The site on this seed-plant transferase posed a problem of mixed chemistry: a binder had to cover aromatic and aliphatic side chains on a set of strands while accommodating the polar and charged groups among them and in the neighboring loops.

Target sequence: MVAFKNRYMVMEVFLDPNKDLSVEDPIIITKTNLEKAIEGSIRLNFGECGWASSTNSFQVKYVNPITKVCIFRASRNEYKKVWSSITMVRSIGNCPVVFNLLDLSGKLEYR

Starting nanobody (VHH): EVQLVESGGGLVQPGRSLTLSCAASGFASNTGAMTWYRQAPGKQRELVAFIKHTITAYADSVKGRFTISRDNAKNSIYLQMNSLRPEDTALYYCAADRRLPGTDYYILTYWGQGTQVTVSS

The predicted pose of the binder on its target:
């Protein structure tokens, strides 16, 4: 039996309902915006060394900008740091956000 | 034409089980994520269950009671709902996404029309 080397954090993002982003607003929950915010959080909370140890295993695997479901991958050795850093992200694109973990999975993901 | 057709809803007593089906046509549903949502009258639509490849996830309110699965041969997903409660009463929607060719940032989300589940004594 093969031990899983990666952890997949399936998360839902909630935006501040009081911010009026509805009419002509750009989509803010994107792969790029998530990567920037999460890198920043890891650097802030765990320093440059914390980011350096995470950078090879951390990946945004899925983002639906409409439903706001996301999947983040990190190694089994690094995922707790990544997970805590994600939950500490307070805003994306000047919009307050809250991340909620739906599931933590070690299953293989096929491409 | 892309279509998602939900079925299997109905009126059931608390504690009973139902299986919902969502048949996809016009695209291969195993290339992206598929999700069950539900919406009760006067409430916001909420995520119930999610599947992408082998990764599944559930809302806290249904964990341990509901199971999402996929049958690639039938191009369908299912929601097995056990130990149903009155608060599970809602219109249940299937949603699927599809990555458009030639773009890195564009995912289309398709929605079905929904199937009603009513749990009452």
């Amino acid at each position: 039996m093969v031990a899983f080397k990666n952890r997949y954090m399936v998360m839902e993002v909630f935006l501040d309902p009081n911010k009026d982003l509805s009419v002509e607003d750009p989509i803010i929950i994107t792969k790029t915006n998530l990567e920037k915010a999460i890198e920043g959080s890891i650097r802030l909370n765990f320093g440059e060394c914390g980011w350096a140890s995470s950078t090879n295993s951390f990946q945004v695997k899925y983002v639906n900008p409409i439903t706001k479901v996301c999947i983040f991958r990190a190694s089994r050795n690094e995922y707790k740091k990544v997970w805590s850093s994600i939950t500490m992200v307070r805003s994306i694109g000047n919009c307050p956000v809250v991340f909620n973990l739906l599931d933590l999975s070690g299953k293989l993901e096929y491409r | 034409e892309v279509q998602l057709v939900e079925s299997g809803g109905g009126l059931v007593q608390p504690g009973r089980s139902l299986t919902l089906s969502c048949a996809a046509s016009g695209f291969a549903s195993n290339t992206g994520a598929m999700t069950w949502y539900r919406q009760a009258p006067g409430k916001q639509r909420e995520l119930v269950a999610f599947i992408k490849h082998t990764i599944t996830a559930y809302a806290d309110s249904v964990k341990g009671r509901f199971t999402i699965s996929r049958d690639n041969a039938k191009n369908s997903i299912y929601l097995q709902m056990n130990s149903l409660r009155p608060e599970d009463t809602a219109l249940y929607y299937c949603a699927a996404d599809r990555r458009l060719p030639g773009t890195d940032y564009y995912i289309l989300t398709y929605w079905g029309q929904g199937t009603q589940v009513t749990v009452s004594s």

Numbering runs sequentially along each chain, without an antibody scheme. All structures and binding changes were computed, not measured.

The first design combined K52R, T54E and T109Q, and predicted binding was stronger. In CDR2, R52 stayed against target Y62 but gave up I71 and a salt bridge to E109, while E54 lost a hydrogen bond to the target backbone. In CDR3, Q109 lost the bond to target N64. New contacts from binder D104, Y105 and Y106 to target K31, P65 and Y62, respectively, may have outweighed these losses. This became the working design.

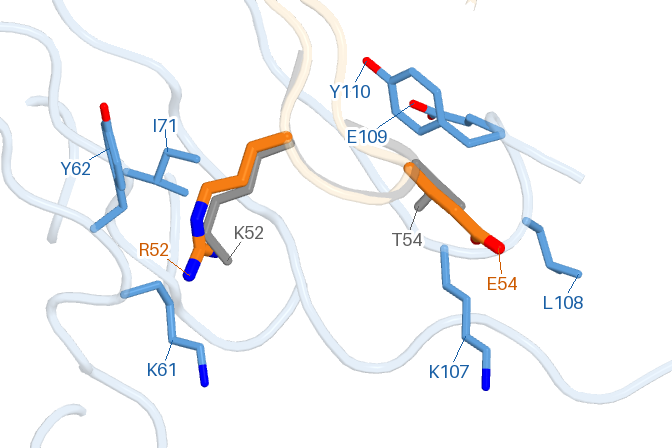
K52R and T54E near target Y62, E109 and Y110, with old side chains gray, new ones orange and target residues blue. The close-ups each come from a single predicted structure, whose polar contacts are dashed; only those that persist from model to model count as bonds in the text.

L100P with Q109T was predicted to boost binding, and both were kept. Neither CDR3 position touched the target steadily before or after. Binder D104 gained a hydrogen bond to the backbone of target K31, so proline may have helped indirectly by restricting the loop's shape, though it was not tested alone.

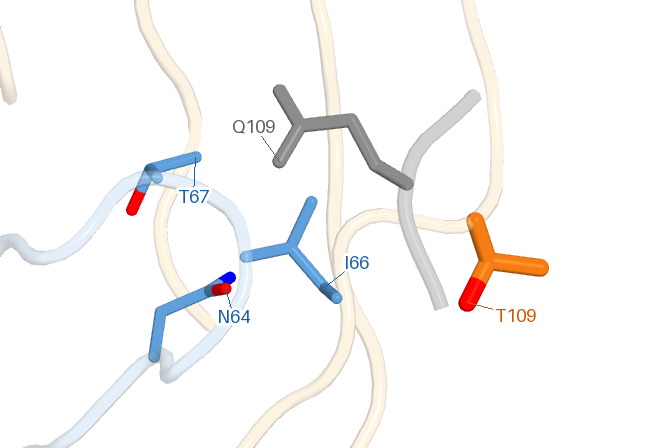
Q109T near target N64, I66 and T67.

Pairing D97E with L108I made predicted binding much weaker. In the working design, D97 hydrogen-bonded to target Y62 and N64, and binder L108 rested against target T67. The variant could not be placed reliably, so its contacts offered no explanation.

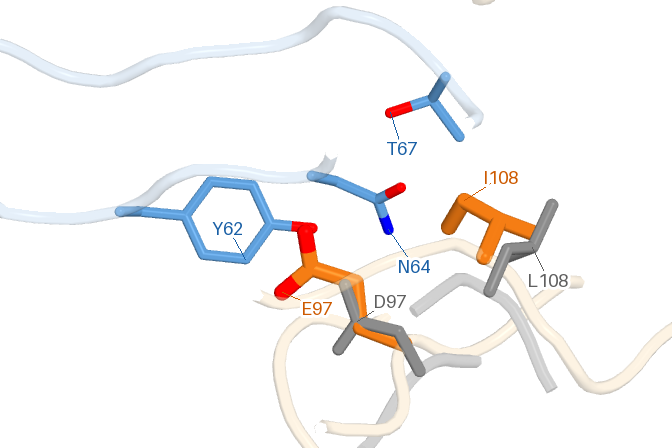
L108I and D97E, overlaid on the earlier pose, near target Y62, N64 and T67.

F50Y and D97A together were predicted to diminish binding sharply, and the binding geometry became uncertain. Binder F50 had sat among target Y62, V69 and I71, where an added hydroxyl might be costly to bury. Alanine also removed the hydrogen-bonding carboxylate of D97, so either mutation could have been responsible.

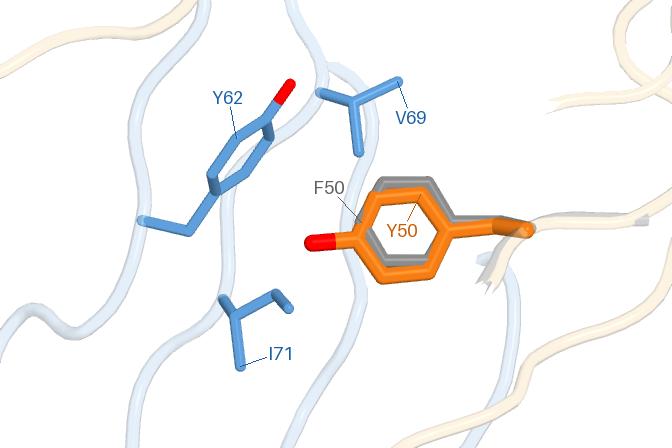
F50Y, overlaid on the earlier pose, near target Y62, V69 and I71.

With Y58N and Y105F, predicted binding was far weaker. The backbone of binder Y58 had bonded to target D103, and binder Y105 had lain across target I27, T30, V63 and P65. No dependable placement emerged to show whether the missing ring at 58 or the missing hydroxyl at 105 mattered more.

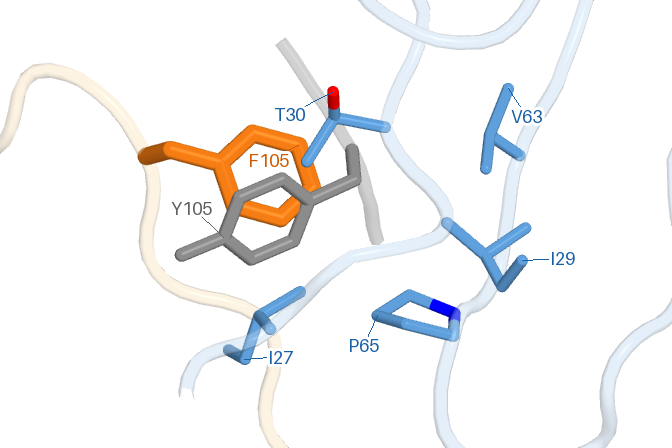
Y105F, overlaid on the earlier pose, near target I27, T30, V63 and P65.

A design carrying T56F, Y58F and L108F was predicted to diminish binding greatly. Binder F56 only grazed target D103, and F58 lost its backbone bond to that residue. Binder F108 reached target N64 as well as T67, but the broader contact apparently did not compensate.

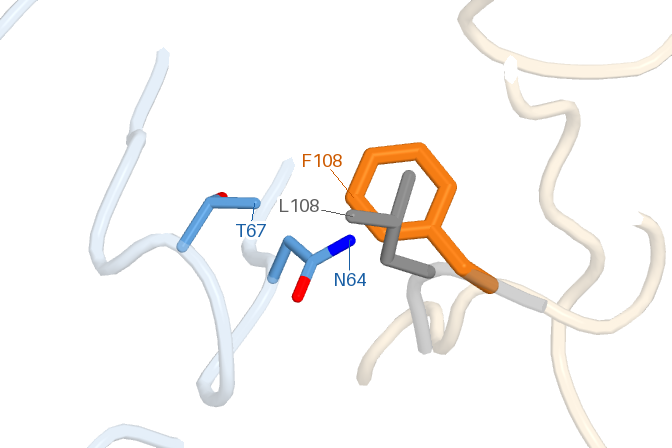
L108F beside target N64 and T67.

With D97E and I107V, predicted binding was much weaker. E97 kept the hydrogen bond to target Y62 but lost the one to N64, while binder position 107 remained marginal. The longer acid may have fitted this polar spot poorly, although valine's share could not be separated.

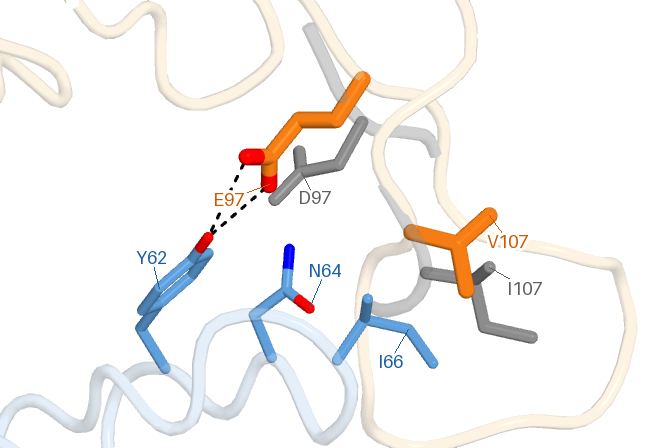
D97E and I107V near target Y62, N64 and I66.

R52F and I107S were predicted to boost binding greatly, and both entered the working design. Where arginine had contacted only target Y62, F52 also reached I71, plausibly because a nonpolar ring suited this hydrophobic patch. Binder I107 had skimmed target N64 and I66, whereas the smaller serine settled against P65. Binder T109 also regained its bond to target N64. Either mutation, or both, could have driven the gain.

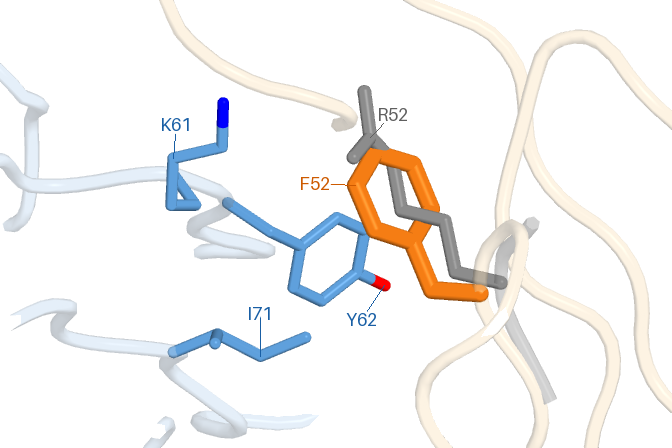
R52F beside target K61, Y62 and I71.

Combining D97Q with S107I left predicted binding far weaker and the nanobody's placement unresolved. Glutamine lengthened and neutralized the side chain that had bonded to target Y62 and N64, and isoleucine restored bulk beside target P65. Both could have unsettled CDR3.

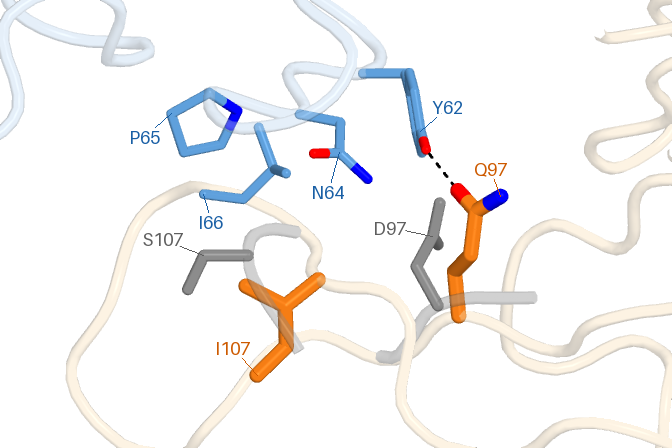
D97Q and S107I near target Y62, N64 and P65.

Y58S with S107I was predicted to diminish binding. S58 preserved the backbone bond to target D103, but I107 traded target P65 for glancing contacts with N64 and I66. Binder Y106 and T109 both lost their bonds to target N64. This suggested that serine at 107 helped seat the loop, though losing the Y58 ring may also have mattered.

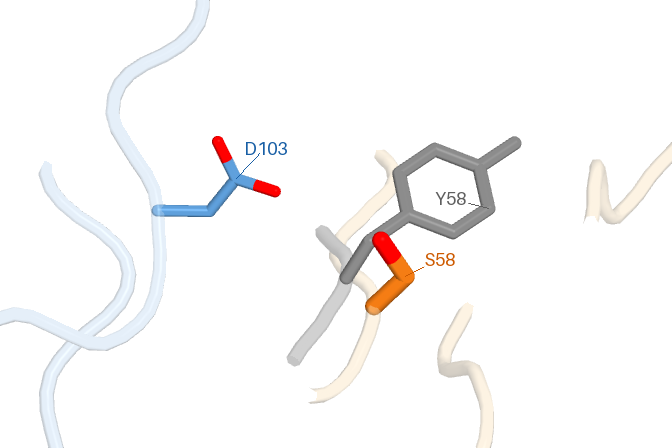
Y58S beside target D103.

F50Y, D97W and Y105M together made predicted binding far weaker. They added a hydroxyl near target V69 and I71, put a bulky ring in place of the acid bonded to target Y62 and N64, and removed the aromatic ring lying on target I27, T30 and P65. Each was a plausible liability, but without a reliable structure none could be singled out.

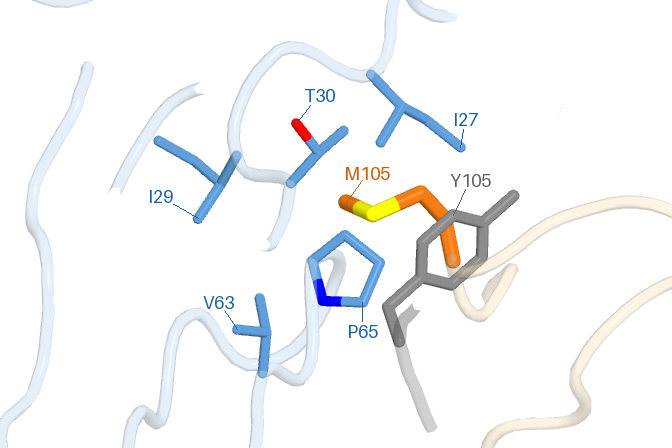
Y105M, overlaid on the earlier pose, near target I27, T30 and P65.

The mutations I55L, Y58F and Y106K gave weaker predicted binding, and the nanobody shifted on the site. L55 left target Y8 for V10 and L108 while keeping I71, and F58 lost the bond to target D103. Binder Y106 had leaned on target Y62 and bonded through its backbone to V63 and N64; lysine contacted target I27 instead. The salt bridge from binder K63 to target D103 also disappeared, so the cost was probably spread across the interface.

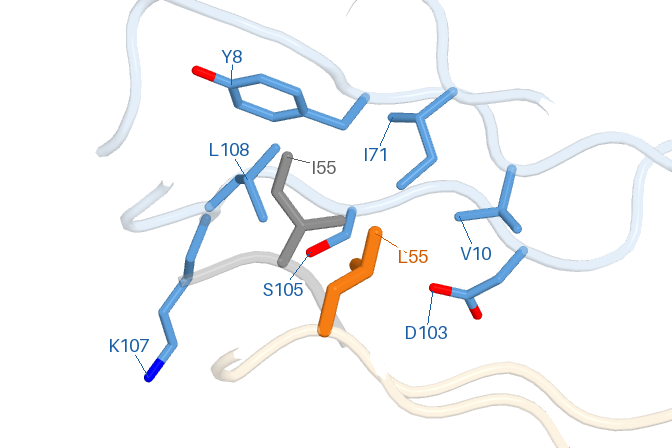
I55L near target Y8, V10, I71 and L108.

I55T and A57G, both in CDR2, were predicted to diminish binding substantially. T55 kept target I71 and bonded to the backbone of target K107, but no longer reached Y8. Binder A57 had rested on target V10 and D103, whereas glycine only brushed L102 and D103. Binder Y58 and K63 also lost their bonds to target D103. Trimming nonpolar surface probably loosened this edge of the interface by more than one new hydrogen bond could repay.

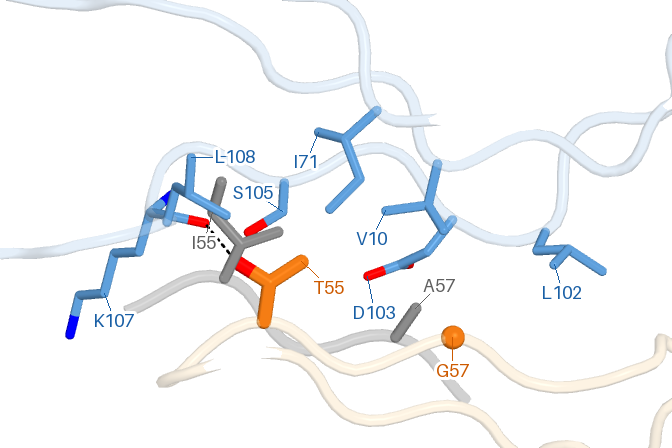
I55T and A57G near target V10, I71, D103 and K107.

With A33G and P100L, predicted binding was weaker. In CDR1, the methyl group of A33 had sat against target Y62, which glycine scarcely reached. Binder position 100 again made no lasting contact, but binder Y106 lost its backbone bond to target N64. Reduced packing, a more flexible CDR3 or both may have been responsible.

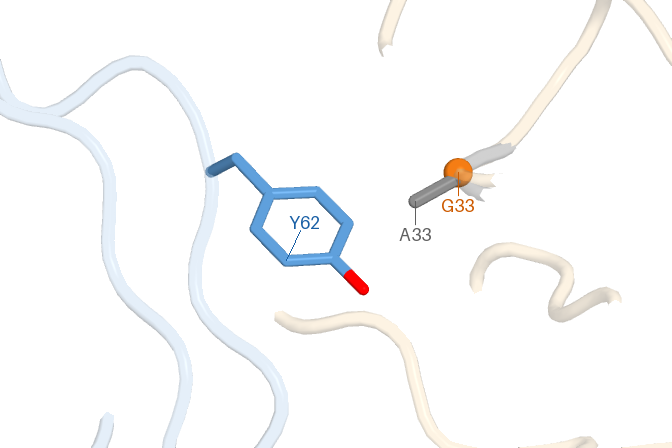
A33G beside target Y62.

A design with D97E, Y105W and S107T was predicted to diminish binding sharply. The mutated residues' own contacts explained little: E97 kept both hydrogen bonds, W105 added target V63, and T107 moved from target P65 to I66. Binder Y106 and T109, however, lost their bonds to target N64, suggesting that the larger side chains disturbed the fit of the surrounding loop.

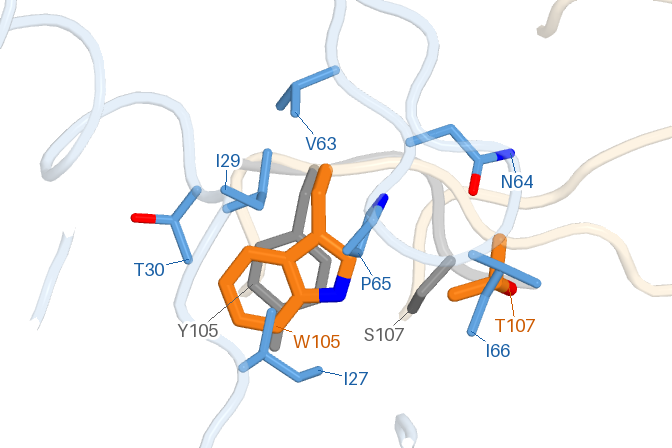
Y105W and S107T near target I27, V63, N64, P65 and I66.

D104E together with S107F gave weaker predicted binding. Binder D104 had hydrogen-bonded to the backbone of target K31 and T32 and to the T32 side chain. Glutamate kept only the packing against K31, perhaps because it was too long to meet those helix groups. F107 spread over target I27, P65 and I66, but binder Y105 lost target I27 and binder T109 lost its bond to target N64.

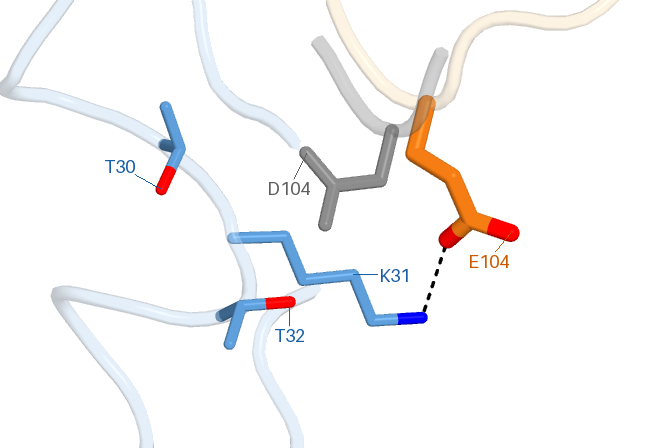
D104E near target T30, K31 and T32.

The best design overall was the one that introduced R52F and I107S. It differed from the starting nanobody by K52F, T54E, L100P and I107S, with far stronger predicted binding and a confidently modelled interface.

Final sequence: EVQLVESGGGLVQPGRSLTLSCAASGFASNTGAMTWYRQAPGKQRELVAFIFHEITAYADSVKGRFTISRDNAKNSIYLQMNSLRPEDTALYYCAADRRPPGTDYYSLTYWGQGTQVTVSS

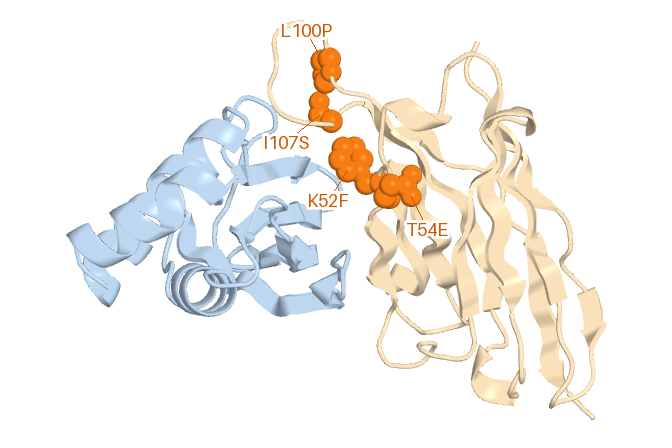
The whole final complex, with the target pale blue, the binder pale orange and the side chains that differ from the start as orange spheres.

Because every design changed several residues, the preferences at single positions remained inferences. On the target's strands, the predictions favored nonpolar cover: binder A33, F50 and F52 around target Y62, with both rings also on I71, and binder I55, A57 and L47 on target Y8, V10 and L102, respectively. Binder K63 and the backbone of Y58 supplied polar partners for target D103.

In CDR3, they favored short acids, with D97 bonding to target Y62 and N64 and D104 to target K31 and T32. They also favored tyrosines at 105 and 106, a small serine at 107 beside target P65, threonine at 109 for target N64 and possibly proline at 100 to shape the loop. Every design that replaced D97 had far weaker predicted binding. The predictions also argued against adding a hydroxyl at 50, trimming 33, 55 or 57, replacing the tyrosines at 58, 105 or 106, and enlarging 104 or 107, even where a larger side chain touched more of the target.